# Designing a Minibinder for the NikR Nickel-Binding Domain

The target is a Bacillota protein containing the nickel-binding C-terminal domain of the transcription factor NikR.

Target sequence: MEKEKRKENRIAVIGIVINNREECSKRVNDILSDYGDMIVGRMGVPYKEKGISVISIIVDGSNDEIGALTGKLGNINGVKAKVALTN

Starting binder: EEEEEEEEEGGIDLVSLVKAMRKPFKELAKEIPPDVRKEIKKRAKKALKNAKFAGKLGVLFKAEAFAHLAFAVGGADDEEEVEEILELIRRAAQ

All structures here are modeled, so every binding effect is a prediction rather than a measurement.

## Mutant 1

What does M21Y+F25M do to the starting binder, the first baseline?

Prediction: A large loss. In the baseline's first helix, Met21 and Phe25 cover target Val13 and Ala84, with Phe25 also reaching Gly15 and Lys82. The mutant cannot be placed reliably, so neither edit can be singled out.

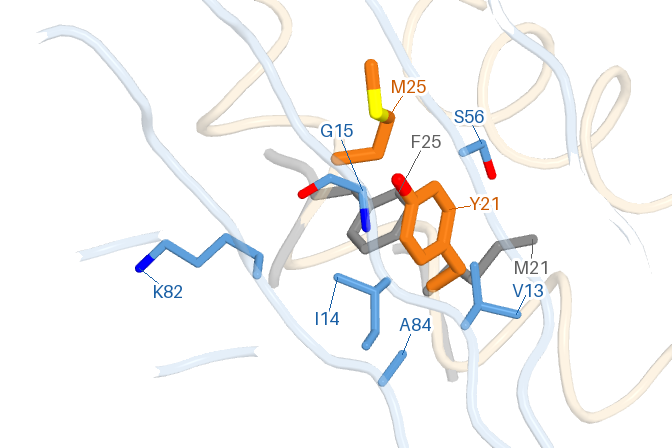
M21Y+F25M near target Val13, Gly15 and Ala84, with old side chains gray, new ones orange and target residues blue. In every panel, a dashed line is a polar contact in that particular model; the discussion ignores those that don't recur across predictions.

## Mutant 2

How does E39D+F71W compare with the baseline?

Prediction: Predicted binding is stronger. In the binder's second helix, Glu39 only grazes target Tyr47, whereas the shorter Asp39 rests against it and forms a hydrogen bond. In the third helix, Trp71 keeps target Val54, trades Gly15, Val17 and Ile55 for Met43, and hydrogen-bonds to Ser56. Either new bond may help. Both edits join the baseline.

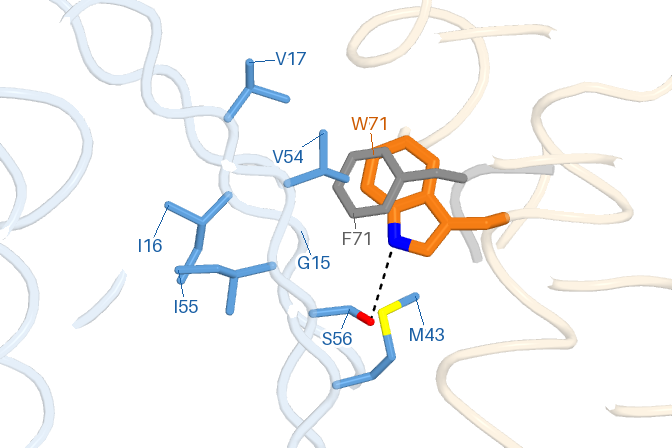
F71W beside target Met43, Val54 and Ser56.

## Mutant 3

What follows from L28S+F66I?

Prediction: The pair is computed to be unfavorable. Binder Leu28, in the first helix, spans target Gly15, Val17 and Lys80 through Lys82; the small, polar serine merely brushes Lys82. Binder position 66 touches target Ile58 with either side chain, making lost nonpolar coverage at 28 the likelier cause.

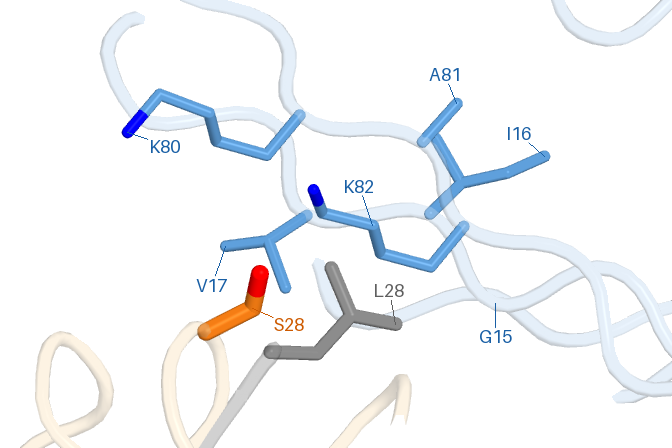
L28S near target Gly15, Val17 and Lys82.

## Mutant 4

How does the binder respond to L28E+A63V?

Prediction: It is predicted to bind far more weakly, and no dependable bound arrangement emerges. Glutamate may bring a charge against target Val17, where leucine sat. Valine could also crowd target Val40 and Ile58, which binder Ala63 touches from the third helix.

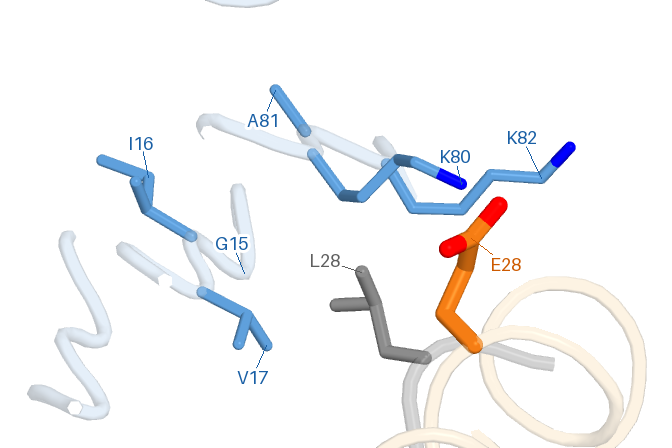
L28E near target Val17, Lys80 and Lys82.

## Mutant 5

What is the effect of I32L+A67L?

Prediction: A predicted gain. Binder position 32, in a loop, keeps target Val17 and Val54. In the third helix, Ala67 scarcely reaches the target, while Leu67 lies against its Arg42, Met43 and Ser56 through Ile58. Filling this space with a nonpolar side chain probably helps. Both edits are carried forward.

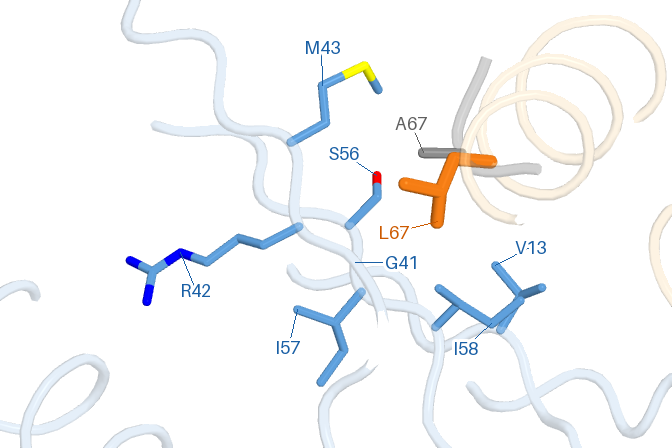
A67L beside target Arg42, Met43, Ser56 and Ile58.

## Mutant 6

Where does F25L+L67F leave binding?

Prediction: The pair is predicted to be strongly deleterious. Binder Leu25 gives up target Val13 and Ala84 and hardly meets Gly15. Binder Phe67 shifts from target Arg42, Ile57 and Ile58 toward Gly44, Val45 and Ile55. The ring seems to be needed at 25 and a poor fit at 67, though the effects are not separated.

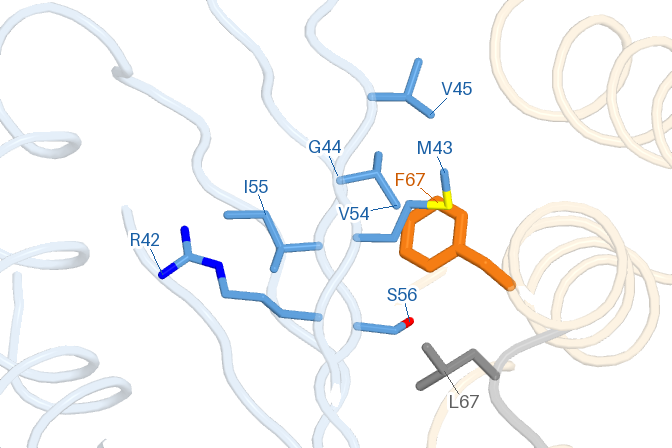
L67F near target Met43, Val45 and Ser56.

## Mutant 7

How does L67M+W71F fare?

Prediction: Predicted binding is weaker. Binder Met67 keeps target Met43 and Ser56, with a backbone hydrogen bond to the latter, but loses Arg42, Ile57 and Ile58. Binder Phe71 reaches target Gly15 and Val17, yet lacks the indole NH that can bond to Ser56. Either loss may matter.

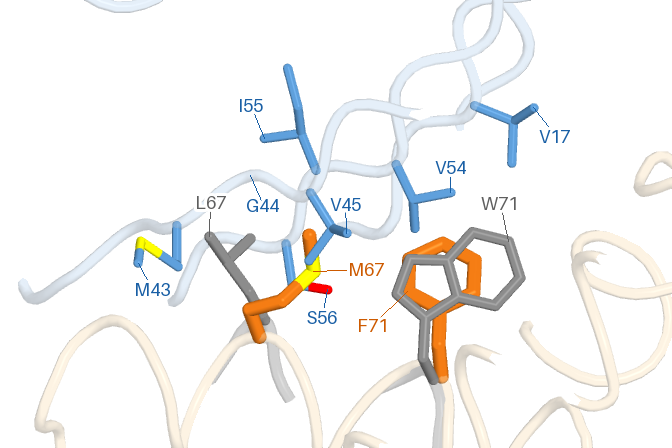
L67M+W71F near target Met43, Val54 and Ser56, with the old binder laid onto the new pose.

## Mutant 8

What happens with E31K+D39E?

Prediction: A predicted loss. Binder position 31, in the first helix, still touches target Lys80, but now sets one positive charge beside another. Binder Glu39 stays against target Tyr47 without aspartate's hydrogen bond. Both changes plausibly contribute.

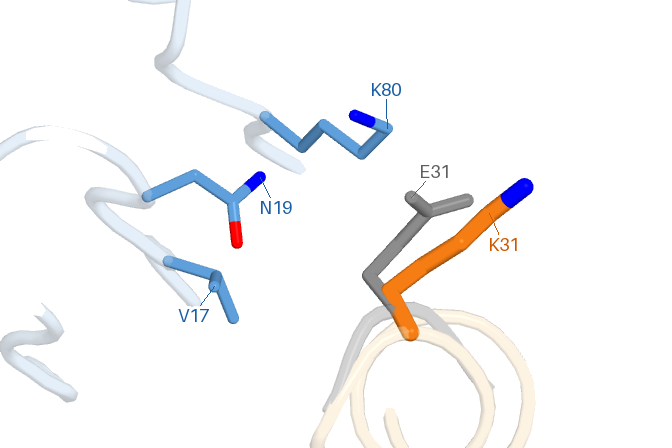
E31K near target Val17, Asn19 and Lys80.

## Mutant 9

What does F25Y+E27L do?

Prediction: This mutant is predicted to bind more weakly. Binder Tyr25 adds hydrogen bonds to target Ser56 and the backbone of Ile14 and Gly15, but leaves Ala84. Nearby, binder Leu27 cannot keep glutamate's salt bridge to target Lys82. The new bonds may not repay that loss and the cost of burying a hydroxyl.

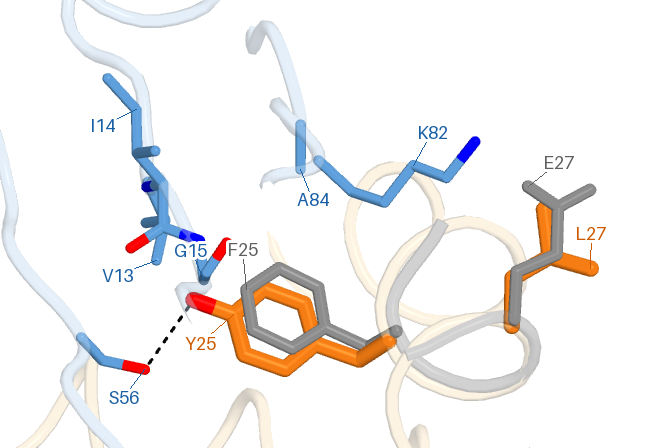
F25Y+E27L near target Ile14, Gly15, Ser56 and Lys82.

## Mutant 10

How does L28V+L67I compare?

Prediction: The pair is predicted to be neutral, and the baseline stays. Binder Val28 loses target Gly15 and Val17 but covers Lys80 through Lys82. Binder Ile67 keeps target Met43, Ser56 and Ile57. Branched nonpolar side chains appear acceptable at both positions, even with less reach.

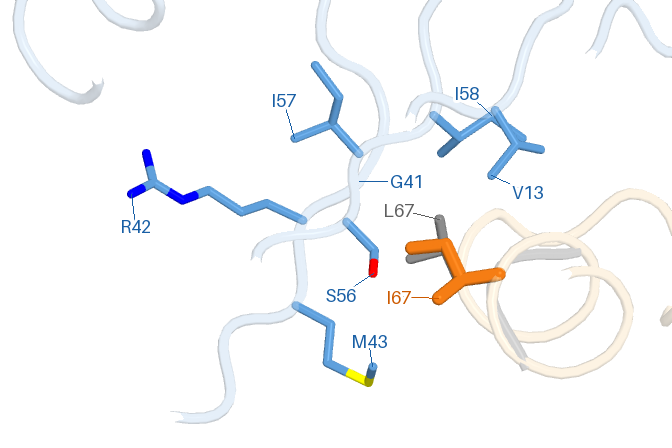
L67I beside target Met43, Ser56 and Ile57.

## Mutant 11

What results from P33Q+D39L?

Prediction: The edits are computed to be unfavorable. Binder Pro33, in the loop after the first helix, rests on target Ile52; glutamine only skims Lys50 and may loosen the loop. Binder Leu39 touches target Tyr47 but cannot hydrogen-bond to it through its side chain. Neighboring contacts with target Val45 also disappear.

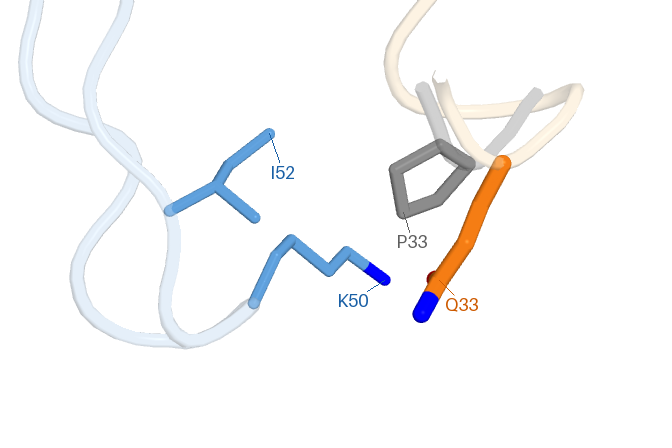
P33Q near target Lys50 and Ile52.

## Mutant 12

What is the effect of I40L+G75A?

Prediction: The combination is predicted to be beneficial, although the contacts do not clearly explain why. In the binder's second helix, Leu40 meets target Val45, Tyr47 and Val54 more lightly than isoleucine does, and Ala75 makes no lasting target contact. Elsewhere, binder Phe25 gains target Ser56 while Trp71 loses its bond to it. Both new residues favor helices, which may stabilize the binder. Both enter the baseline.

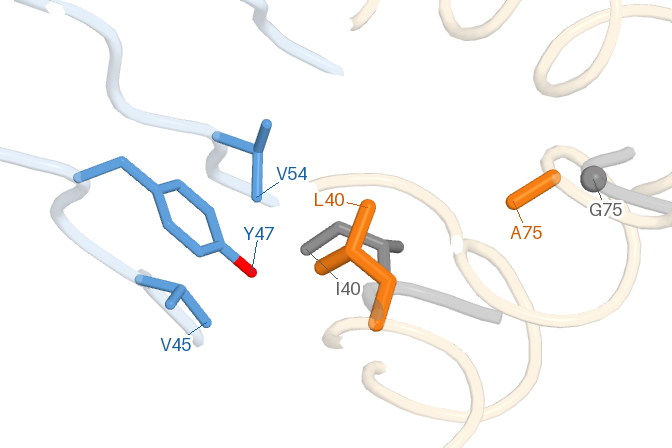
I40L+G75A, with target Val45, Tyr47 and Val54.

## Mutant 13

How does L32M+L40Y fare?

Prediction: Predicted binding is much weaker. Binder Met32 keeps target Val54 but loses Val17. Binder Tyr40 presses more closely on target Val45, Tyr47 and Val54, while binder Phe25 and Leu67 lose interactions with target Ser56. The bulky ring may push the binder out of position.

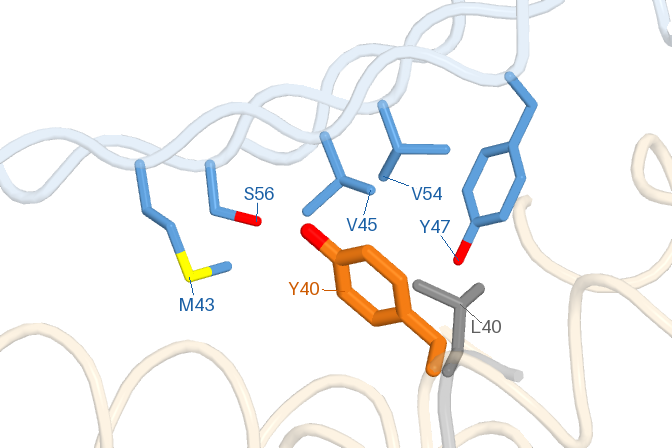
L40Y beside target Val45, Tyr47 and Val54.

## Mutant 14

What follows from L14F+F66L?

Prediction: The binder is predicted to bind more tightly. Its position 14, in the first helix, has no persistent target contact before or after. In the third helix, Leu66 keeps target Val13 but releases Ile58, and elsewhere binder Pro24 gains target Val83. These modest shifts leave the cause unclear. Both edits are kept in the baseline.

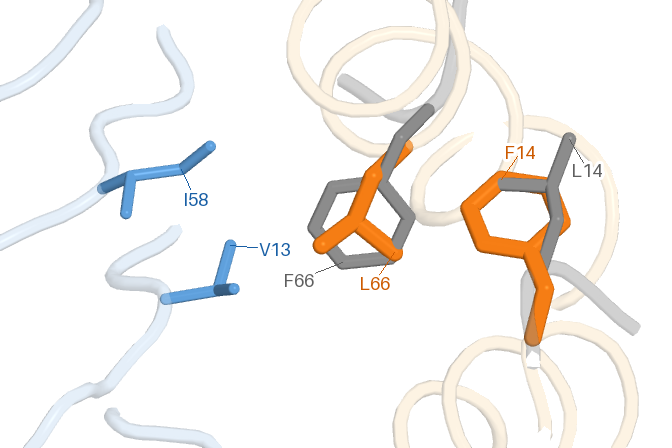
L14F+F66L, with target Val13 and Ile58.

## Mutant 15

What does D13P+S16A do?

Prediction: Predicted binding is essentially unchanged, and neither edit is kept. Binder position 13 lies in a loop and 16 in the first helix. Neither holds a contact with the target before or after, consistent with the neutral result.

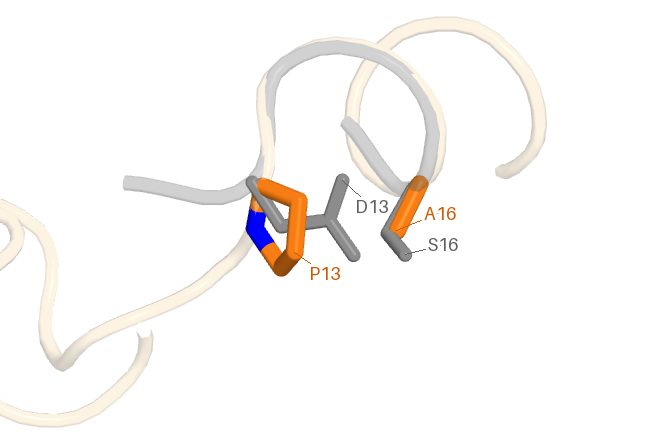
D13P+S16A, with no target residue close enough to be drawn.

## Mutant 16

How does S16A+L69V compare?

Prediction: A predicted loss, though neither binder position steadily touches the target. Binder Leu66 moves from target Val13 to Ile58, and Phe25 loses target Ser56. Since S16A was tolerated in mutant 15, suspicion falls on Val69, which may disturb the third helix or the binder's core.

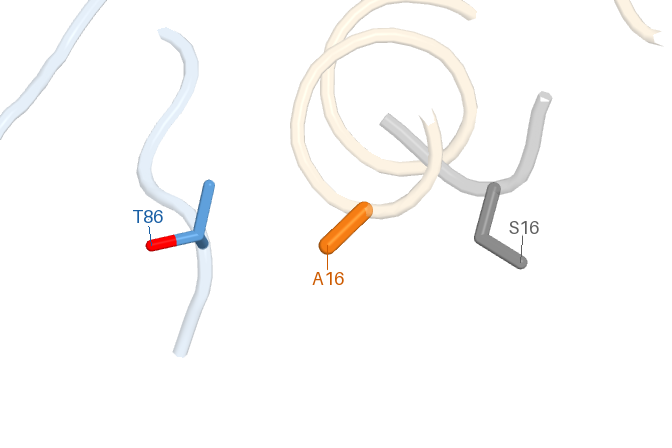
S16A near target Thr86.

## Mutant 17

What happens with E27F+D39R?

Prediction: The pair is computed to be highly unfavorable. Binder Phe27 touches target Lys82 more than glutamate does, but removes a complementary charge. Binder Arg39 lies against target Tyr47 without aspartate's hydrogen bond. That loss, and a more positive surface facing the target's lysines, may explain the result.

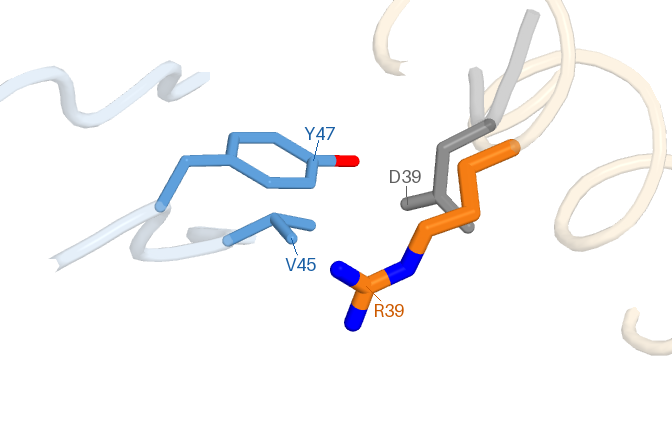
D39R beside target Val45 and Tyr47.

## Mutant 18

What results from M21N+E27K?

Prediction: A large predicted loss. Binder Asn21 still meets target Val13 and Ala84, but offers a polar amide to that nonpolar patch. Binder Lys27 brings a like charge against target Lys82. The contacts persist, so mismatched chemistry is the likely cause.

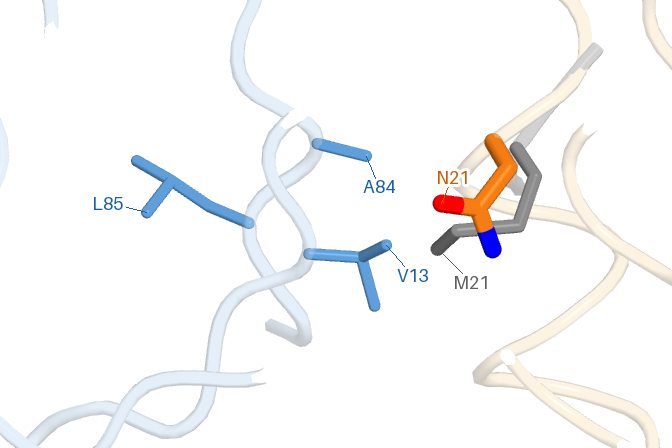
M21N near target Val13, Ala84 and Leu85.

## What the target favors

The best design overall is mutant 14, which carries L14F+I32L+E39D+I40L+F66L+A67L+F71W+G75A. It is predicted to bind much more tightly than the starting binder, with a confidently modeled interface.

Final binder: EEEEEEEEEGGIDFVSLVKAMRKPFKELAKELPPDVRKDLKKRAKKALKNAKFAGKLGVLFKAEALLHLAWAVGAADDEEEVEEILELIRRAAQ

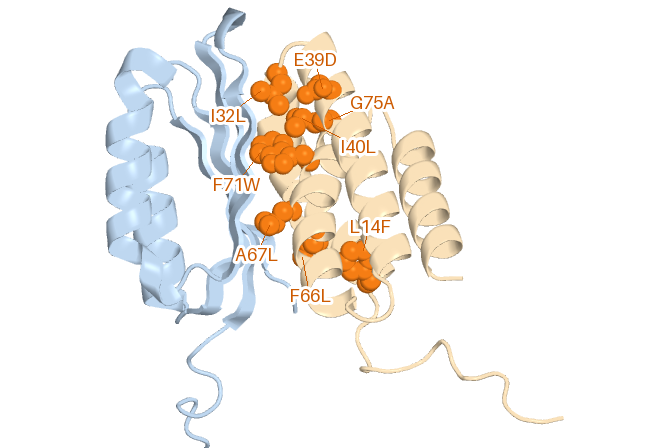
The whole final complex, with the target pale blue, the binder pale orange and side chains that differ from the start as orange spheres.

The predictions favor nonpolar coverage of the target's strands. Binder Met21 and Phe25 cover target Val13 and its neighbors, while position 28 needs a branched aliphatic side chain, such as leucine, against target Val17 and Lys80 through Lys82. Position 67 suits leucine or isoleucine against target Met43 and Ser56. Binder Leu32, Leu40 and Trp71 gather around target Val54, and Pro33 rests on target Ile52.

Around this core, the predictions favor acidic binder residues: Asp39 hydrogen-bonding to target Tyr47, Glu31 and Asp35 pairing with target Lys80 and Lys50, and Glu27 near target Lys82.

Because edits came in pairs, individual effects remain inferences. The pattern argues against polar residues at binder positions 21 and 28, replacing Phe25, aromatic rings at 40 or 67, and positive charges at 27, 31 or 39. Extra contacts alone do not ensure stronger predicted binding, and positions away from the interface may matter too.